Side-chain changes in a minibinder against a Nonomuraea methylthioribose-1-phosphate isomerase/methylthioribulose-1-phosphate dehydratase

The surface the binder covers is a patch of largely hydrophobic strands bordered by loops and charged side chains. It belongs to methylthioribose-1-phosphate isomerase/methylthioribulose-1-phosphate dehydratase from Nonomuraea, possibly represented here by one domain. All structures are computed, and each outcome describes a predicted shift in binding that has not been measured.

Target sequence: MDAVLIGADRIAANGDTANKIGSYALALGAERAGVPFVVVAPESTIDPGTPTGGHIEIEDRGAGEIVSIRGVRVAPEGTDAINPAFDVTPRDLITAIVTESRVIRP

Starting design, a 92-residue minibinder: SRRYRYRLEAVDPDTVRLFDERGRELAELDLAALANMPPSSARDPVETYVRMFALFFRELRRLARNLNFVYEGGPYSVRGDGDTLSFTLTLN

Co-folded model of the target and the binder:
């Protein structure tokens, strides 16, 4: 493999990227292997109101529906604790972010 | 859901041709122009992904990587093969 490609769920203004859990491990692997690590995502994924990856809010879009019928999800008691489906890759491990409008080299 | 298949062929560093799955040339894309477009709402998801992959293909070539790769994930799969990048979109 001569490059690593991932998508993104959210990209902070500084380029820190939230994506599927395991993405950060891939970025570390790419750095060790000396291969480019490229994020490809729509421009709308970049949130200029979120300064860094530390500010990326973990959102479960089912929360409102879950609240109104809490027992609908097949989840064990005590699993209301946040178990995020994504992790954050810091910008210094990202070679480029490509959108439909530009290439960002964070 | 609907599937869309496209192929990009490099003409020169800033120019690619877009083809549909039947081999019909749909467009010739000026990548320098695409990379200077203001942030915009995608008029439809297909256009968004086509532009994304066109600029991605340019970036791979700029990094001096004639890459052979396959990626499958989320709403798309993409394959690079020398001067060609092919992708399939699965959109609702």

The binder's second helix supplies most of the starting contacts. Its Met52 lies against target Val40, Ala41 and Pro42, its Phe56 covers target Leu5, Val38 and Val40, and its Glu59 forms a salt bridge with target Arg105. Every change is made in the binder, and each mutant is compared with the parent sequence, the best design up to that point.

The F56E, R62Y mutant ranks far lower than the starting design and yields no reliable model of the complex. Binder Phe56 had covered hydrophobic side chains, while Arg62 lay against the like-charged target Arg105. Burying a carboxylate in place of the ring is the likelier problem, although the changes are not separated.

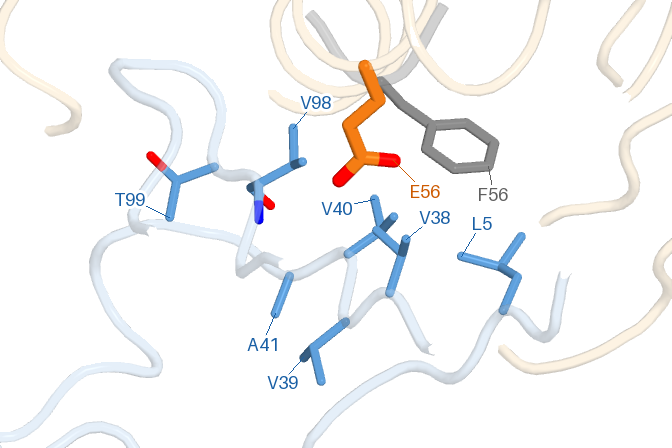
F56E laid onto the earlier design's pose near target Leu5, Val38 and Val40, with the old side chain gray, the new one orange and target residues blue. In every panel, a dashed line is a polar contact in that particular model; the discussion ignores those that don't recur across predictions.

With A35P, P39K, R51Q and E59R, the design also ranks far lower, and its placement is uncertain. Binder Pro39 and Arg51 had rested on target Glu43 and Glu100, respectively. E59R puts a positive charge where the partner of target Arg105 was, and proline may disturb the binder's first helix, so several causes are plausible.

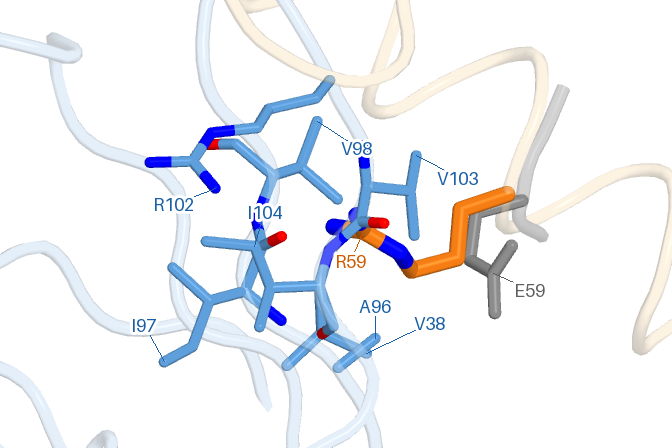
E59R laid onto the earlier design's pose, near target Ala96, Val98 and Val103.

Y71R ranks higher and is carried forward. Tyrosine and arginine both rest against target Leu5 from the binder's fourth strand. Arginine offers a flexible aliphatic stem and a charged tip, but the unchanged contact does not explain the gain.

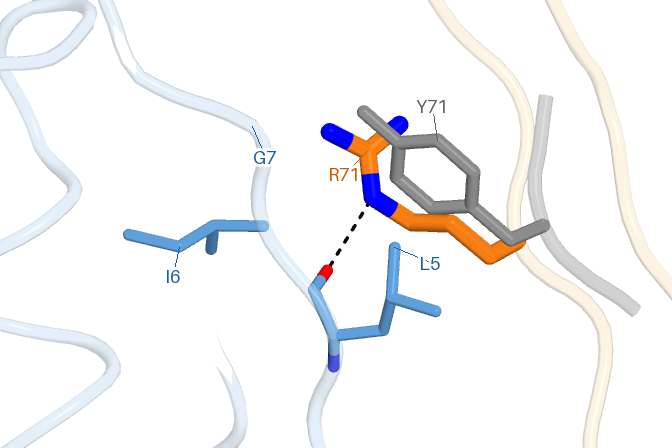
Y71R beside target Leu5, Ile6 and Gly7.

Adding L34I and A64G produces a mutant that ranks higher again and becomes the parent sequence. Binder residue 34 only grazes target Glu100 and Ser101 in either form, and residue 64 has no lasting contact. Glycine may ease the turn after the second helix, though neither change can be credited alone.

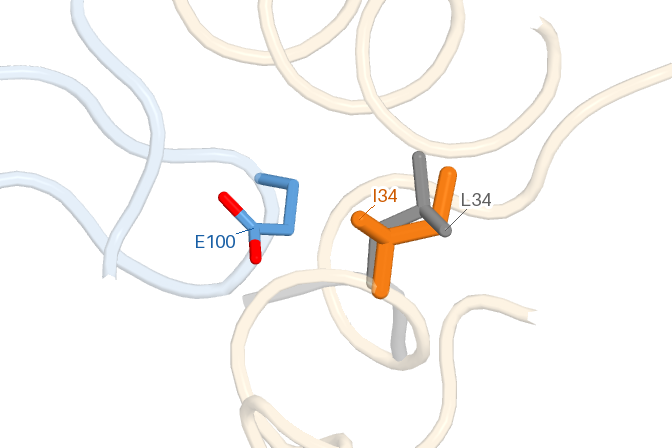
L34I near target Glu100.

The single change F56Q ranks far lower. Glutamine still reaches target Val40 but gives up Leu5 and Val38, and binder Leu67 and Tyr76 also lose their packing. A smaller, polar side chain appears to be poor cover for this hydrophobic patch, even without a charge.

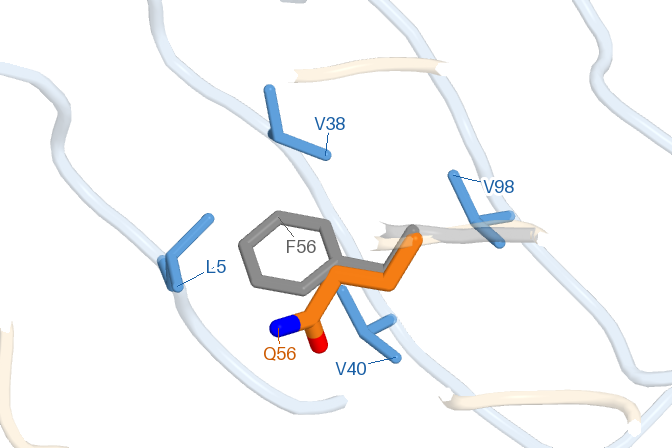
F56Q among target Leu5, Val38, Val40 and Val98.

F53Y ranks lower as well. The binder's ring trades a marginal contact with target Val40 for one with Leu5, and binder Tyr76 leaves Leu5. The added hydroxyl may be hard to accommodate beside these nonpolar residues.

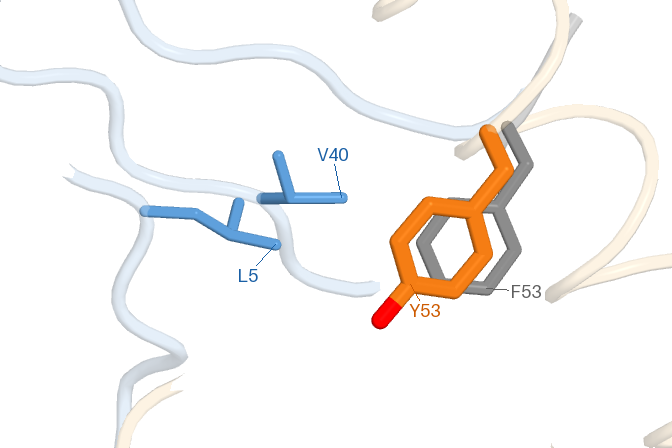
F53Y near target Leu5 and Val40.

Combining F56E, E59M, R62Q and L63M gives a design that ranks far lower. The binder shifts, and its Glu56 brings a charge against target Leu5 and Val40. Binder Met59 reaches target Val38, Val98 and Val103 but cannot pair with Arg105, Gln62 makes no lasting contact, and Met63 keeps Pro36 while losing Thr95. The new hydrophobic packing apparently does not offset the losses.

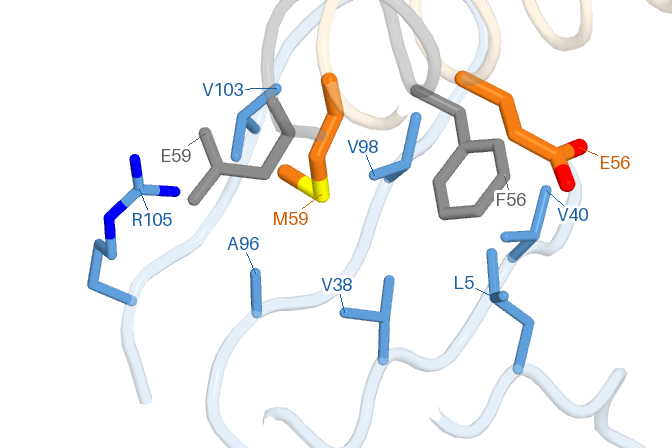
E59M and F56E with target Leu5, Val38, Val40, Val98, Val103 and Arg105.

The mutant carrying I34D, F56L, R62A and L67S ranks lower. Binder Leu56 retains target Leu5 and Val40 and exchanges Val38 for Val98, while Asp34 and Ala62 have no stable contacts. Binder Ser67 loses the backbone hydrogen bond to target Asp2 and the packing on Ala3. The drop is smaller than with the polar replacements at 56, which suggests that hydrophobic character helps there.

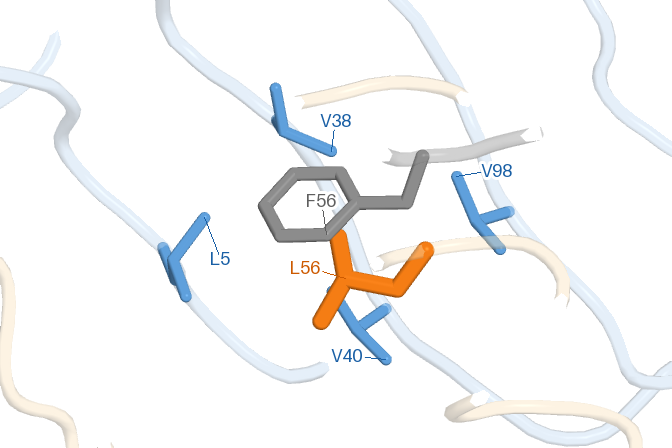
F56L among target Leu5, Val38, Val40 and Val98.

Shortening one side chain, E59D, gives a mutant that ranks lower. The salt bridge to target Arg105 survives, but the packing against target Ala96 and Val103 does not. Charge alone therefore seems insufficient, and the extra methylene of glutamate probably contributes.

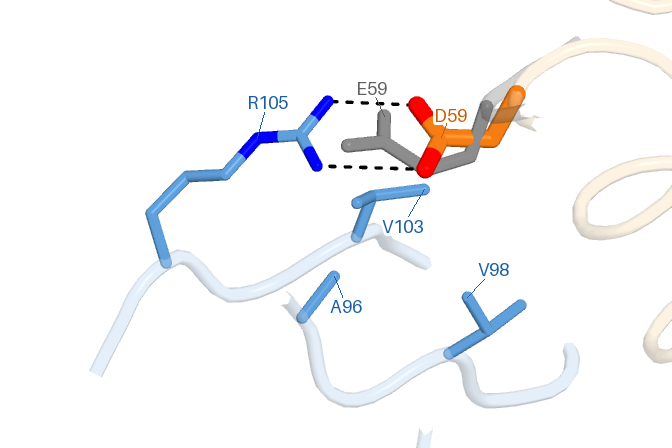
E59D with target Ala96, Val98, Val103 and Arg105.

N66D with L67H ranks below the parent sequence. Binder Asn66 had shared a backbone hydrogen bond with target Ala3, and Leu67 had bonded to Asp2 and packed on Ala3. Only a faint contact between binder His67 and target Asp2 remains. Loss of the leucine, or a new negative charge near Asp2, may loosen this loop.

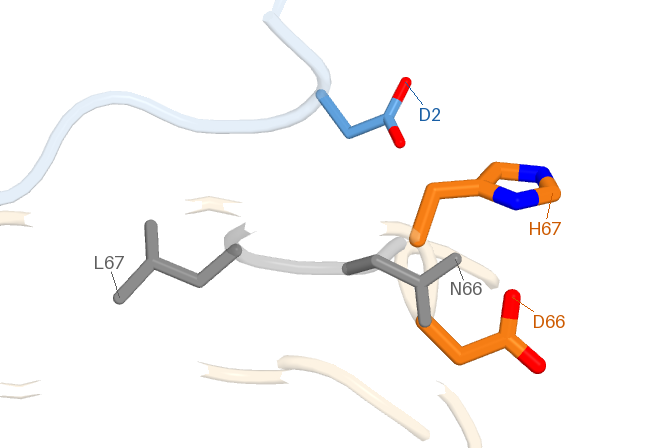
L67H and N66D near target Asp2, with the old binder laid onto the new pose.

For L55I, E59K, N66V and Y76I together, the design ranks far lower and no dependable complex emerges. Binder Leu55 had packed against target Ser101 and Arg102, Asn66 had bonded to Ala3, and Tyr76 had touched Leu5. As with E59R, a positive residue replaces the partner of target Arg105, a plausible cause that is again not isolated.

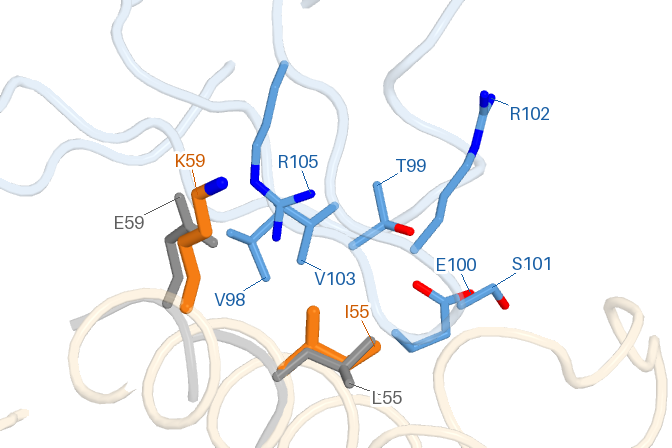
L55I and E59K laid onto the earlier design's pose, near target Ser101, Arg102, Val103 and Arg105.

The L60N, R65E, F69N, Y76R mutant ranks far lower. Binder Glu65 still lies against target Met1 and Pro36 but lacks arginine's hydrogen bond to the Gly34 backbone, and binder Arg76 does not keep tyrosine's contact with target Leu5. Binder positions 60 and 69 hardly touch the target before or after, so making them polar may instead weaken the binder's own packing.

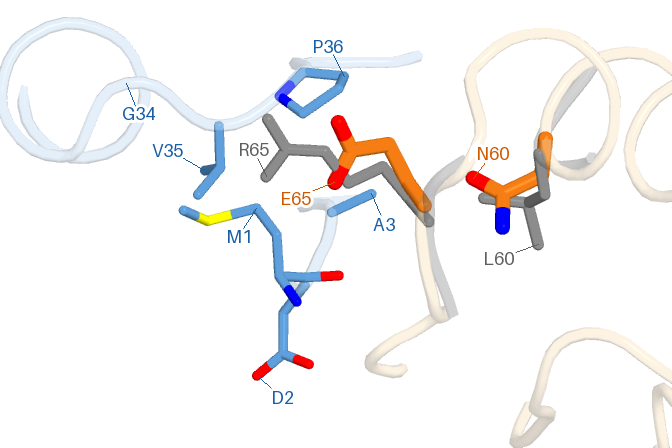
R65E and L60N near target Met1, Asp2, Ala3, Gly34 and Pro36.

A35Y, M37F, T48H and R71N also yield a design that ranks far lower. In the current parent sequence, Arg71 forms a salt bridge with target Asp2 and a hydrogen bond to the Ala3 backbone. Asn71 exchanges these for a backbone bond with target Leu5 and packing on Leu26. Binder His48 adds target Pro42 to its Glu100 contact, while Tyr35 and Phe37 offer little or no contact. The lost salt bridge or the added bulk could be responsible.

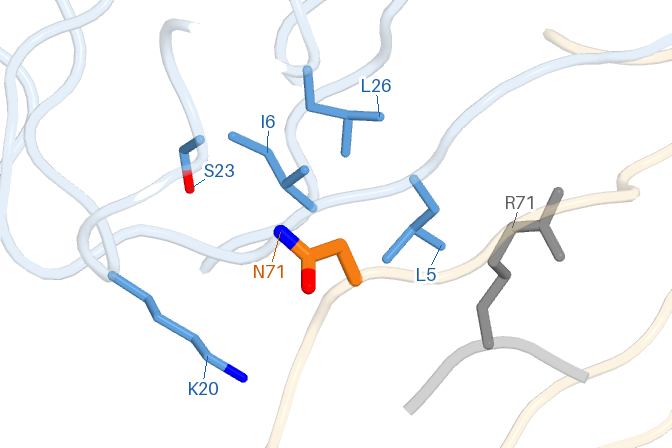
R71N near target Leu5, Lys20 and Leu26, with the old binder laid onto the new pose.

The combination E28R, D44N, P45E and E72Q ranks higher and becomes the parent sequence. Binder positions 28, 44 and 45 stay clear of the target, while Gln72, unlike the glutamate, brushes target Leu5, Ile6, Gly7, Asn19 and Lys20. Binder Arg65 and Asn68 gain hydrogen bonds to target Asp2, although Leu67 leaves Ala3 and Tyr76 leaves Leu5. In this design the binder's fourth strand pairs with the target backbone from Ala3 to Gly7. That arrangement may underlie the gain, but no single change can be credited.

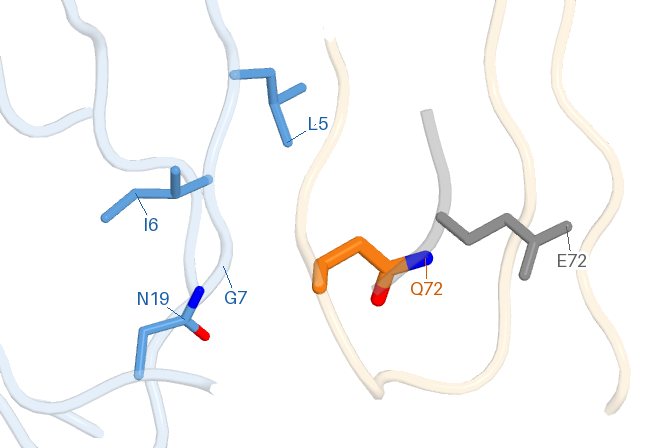
E72Q near target Leu5, Ile6, Gly7 and Asn19, with the old binder laid onto the new pose.

N66V ranks about level with the parent sequence and is not kept. Valine packs against target Met1 and Ala3 where asparagine made backbone hydrogen bonds, and binder Arg65 gains a backbone bond to Met1 while losing its hold on Asp2. These exchanges appear to balance.

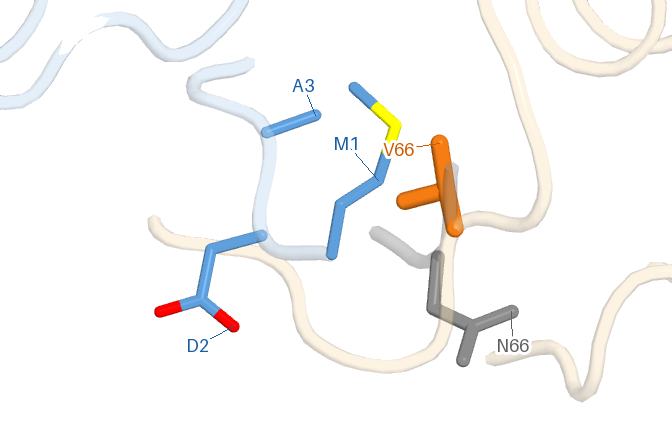
N66V beside target Met1, Asp2 and Ala3.

With N68S and R71F, the ranking is essentially unchanged, and the parent sequence stays. Binder Ser68 loses the hydrogen bond to target Asp2 but adds one to the Ala3 backbone. Binder Phe71 keeps the backbone bonds to target Leu5, Gly7 and Asn19. It gives up the bond to Ile21, removes a positive charge beside Lys20, and packs against Ile6, Ile21, Leu26 and their neighbors. Arginine thus appears replaceable in this setting when the strand pairing persists.

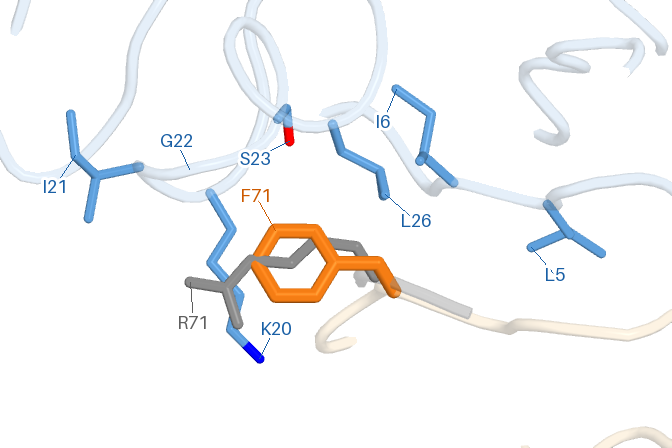
R71F with target Leu5, Ile6, Lys20, Ile21 and Leu26.

The R65N, F69I, V70W, R71E mutant ranks lower. Binder Asn65 loses arginine's hydrogen bonds to the backbone of target Asp2 and Gly34. Backbone bonds to target Ala3 and Leu5 pass from binder residue 69 to Trp70, while Ile69 and Glu71 merely rest on Leu5. The strand seems to slip by one residue, at the cost of the bonds to target Gly7, Asn19 and Ile21.

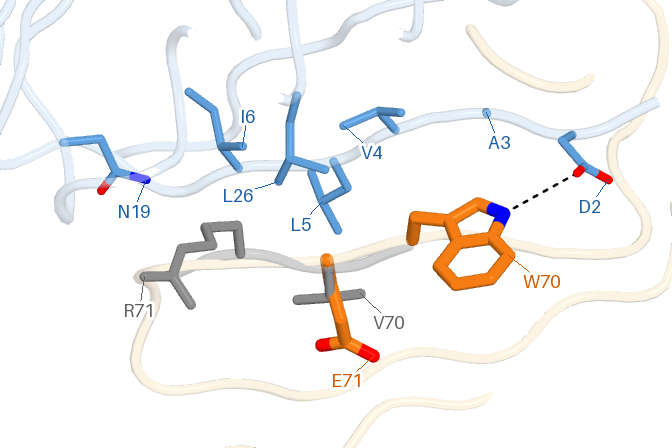
R71E and V70W with target Asp2, Ala3, Val4, Leu5 and Asn19.

Pairing N66S with L67F gives a mutant that ranks lower. Binder Ser66 lacks the backbone bonds to target Met1 and Ala3, and Phe67 does not reproduce leucine's packing on Leu5. Binder Asn68 also loses target Asp2, and Phe69 its backbone bond to Ala3. Since N66V is tolerated alone, the leucine is the likelier loss, though serine may contribute.

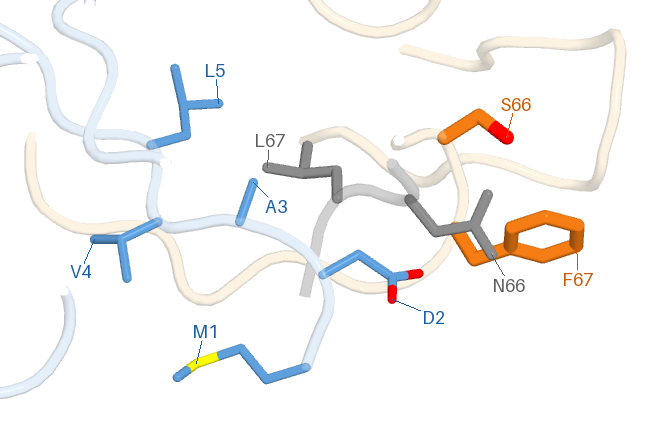
N66S and L67F near target Met1, Asp2, Ala3, Val4 and Leu5.

The best design overall carries E28R, L34I, D44N, P45E, A64G, Y71R and E72Q. It ranks far higher than the starting design, and its interface is predicted with confidence.

Final sequence: SRRYRYRLEAVDPDTVRLFDERGRELARLDLAAIANMPPSSARNEVETYVRMFALFFRELRRLGRNLNFVRQGGPYSVRGDGDTLSFTLTLN

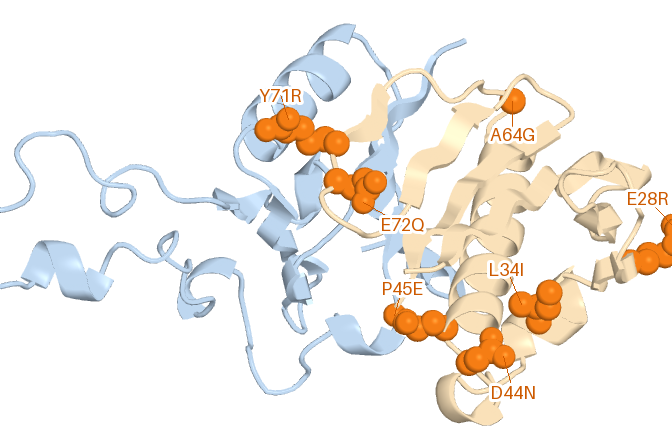
The final complex, with the target pale blue, the binder pale orange and side chains that differ from the start as orange spheres.

For this target, the predictions favor a helix that covers the hydrophobic patch and a strand that pairs with the target backbone from Ala3 to Gly7. On the helix they favor a large nonpolar residue at binder position 56, phenylalanine among those tried, over target Leu5, Val38 and Val40. Glutamate is preferred at 59, where it both packs on target Ala96 and pairs with Arg105. Binder Met52 also contacts the target extensively, although it is never varied.

Beyond the helix, the predictions favor binder Arg65 bonding to the backbone of target Asp2 and Gly34, and Leu67 against target Leu5, though both are changed only in combination. Binder position 66 accepts asparagine or valine, and 71 accepts arginine or, alongside Ser68, phenylalanine. The clearest things to avoid are a polar side chain at 56, tyrosine at 53 and aspartate at 59. Combined changes also argue against a positive charge at 59 and against substitutions that disturb the strand pairing.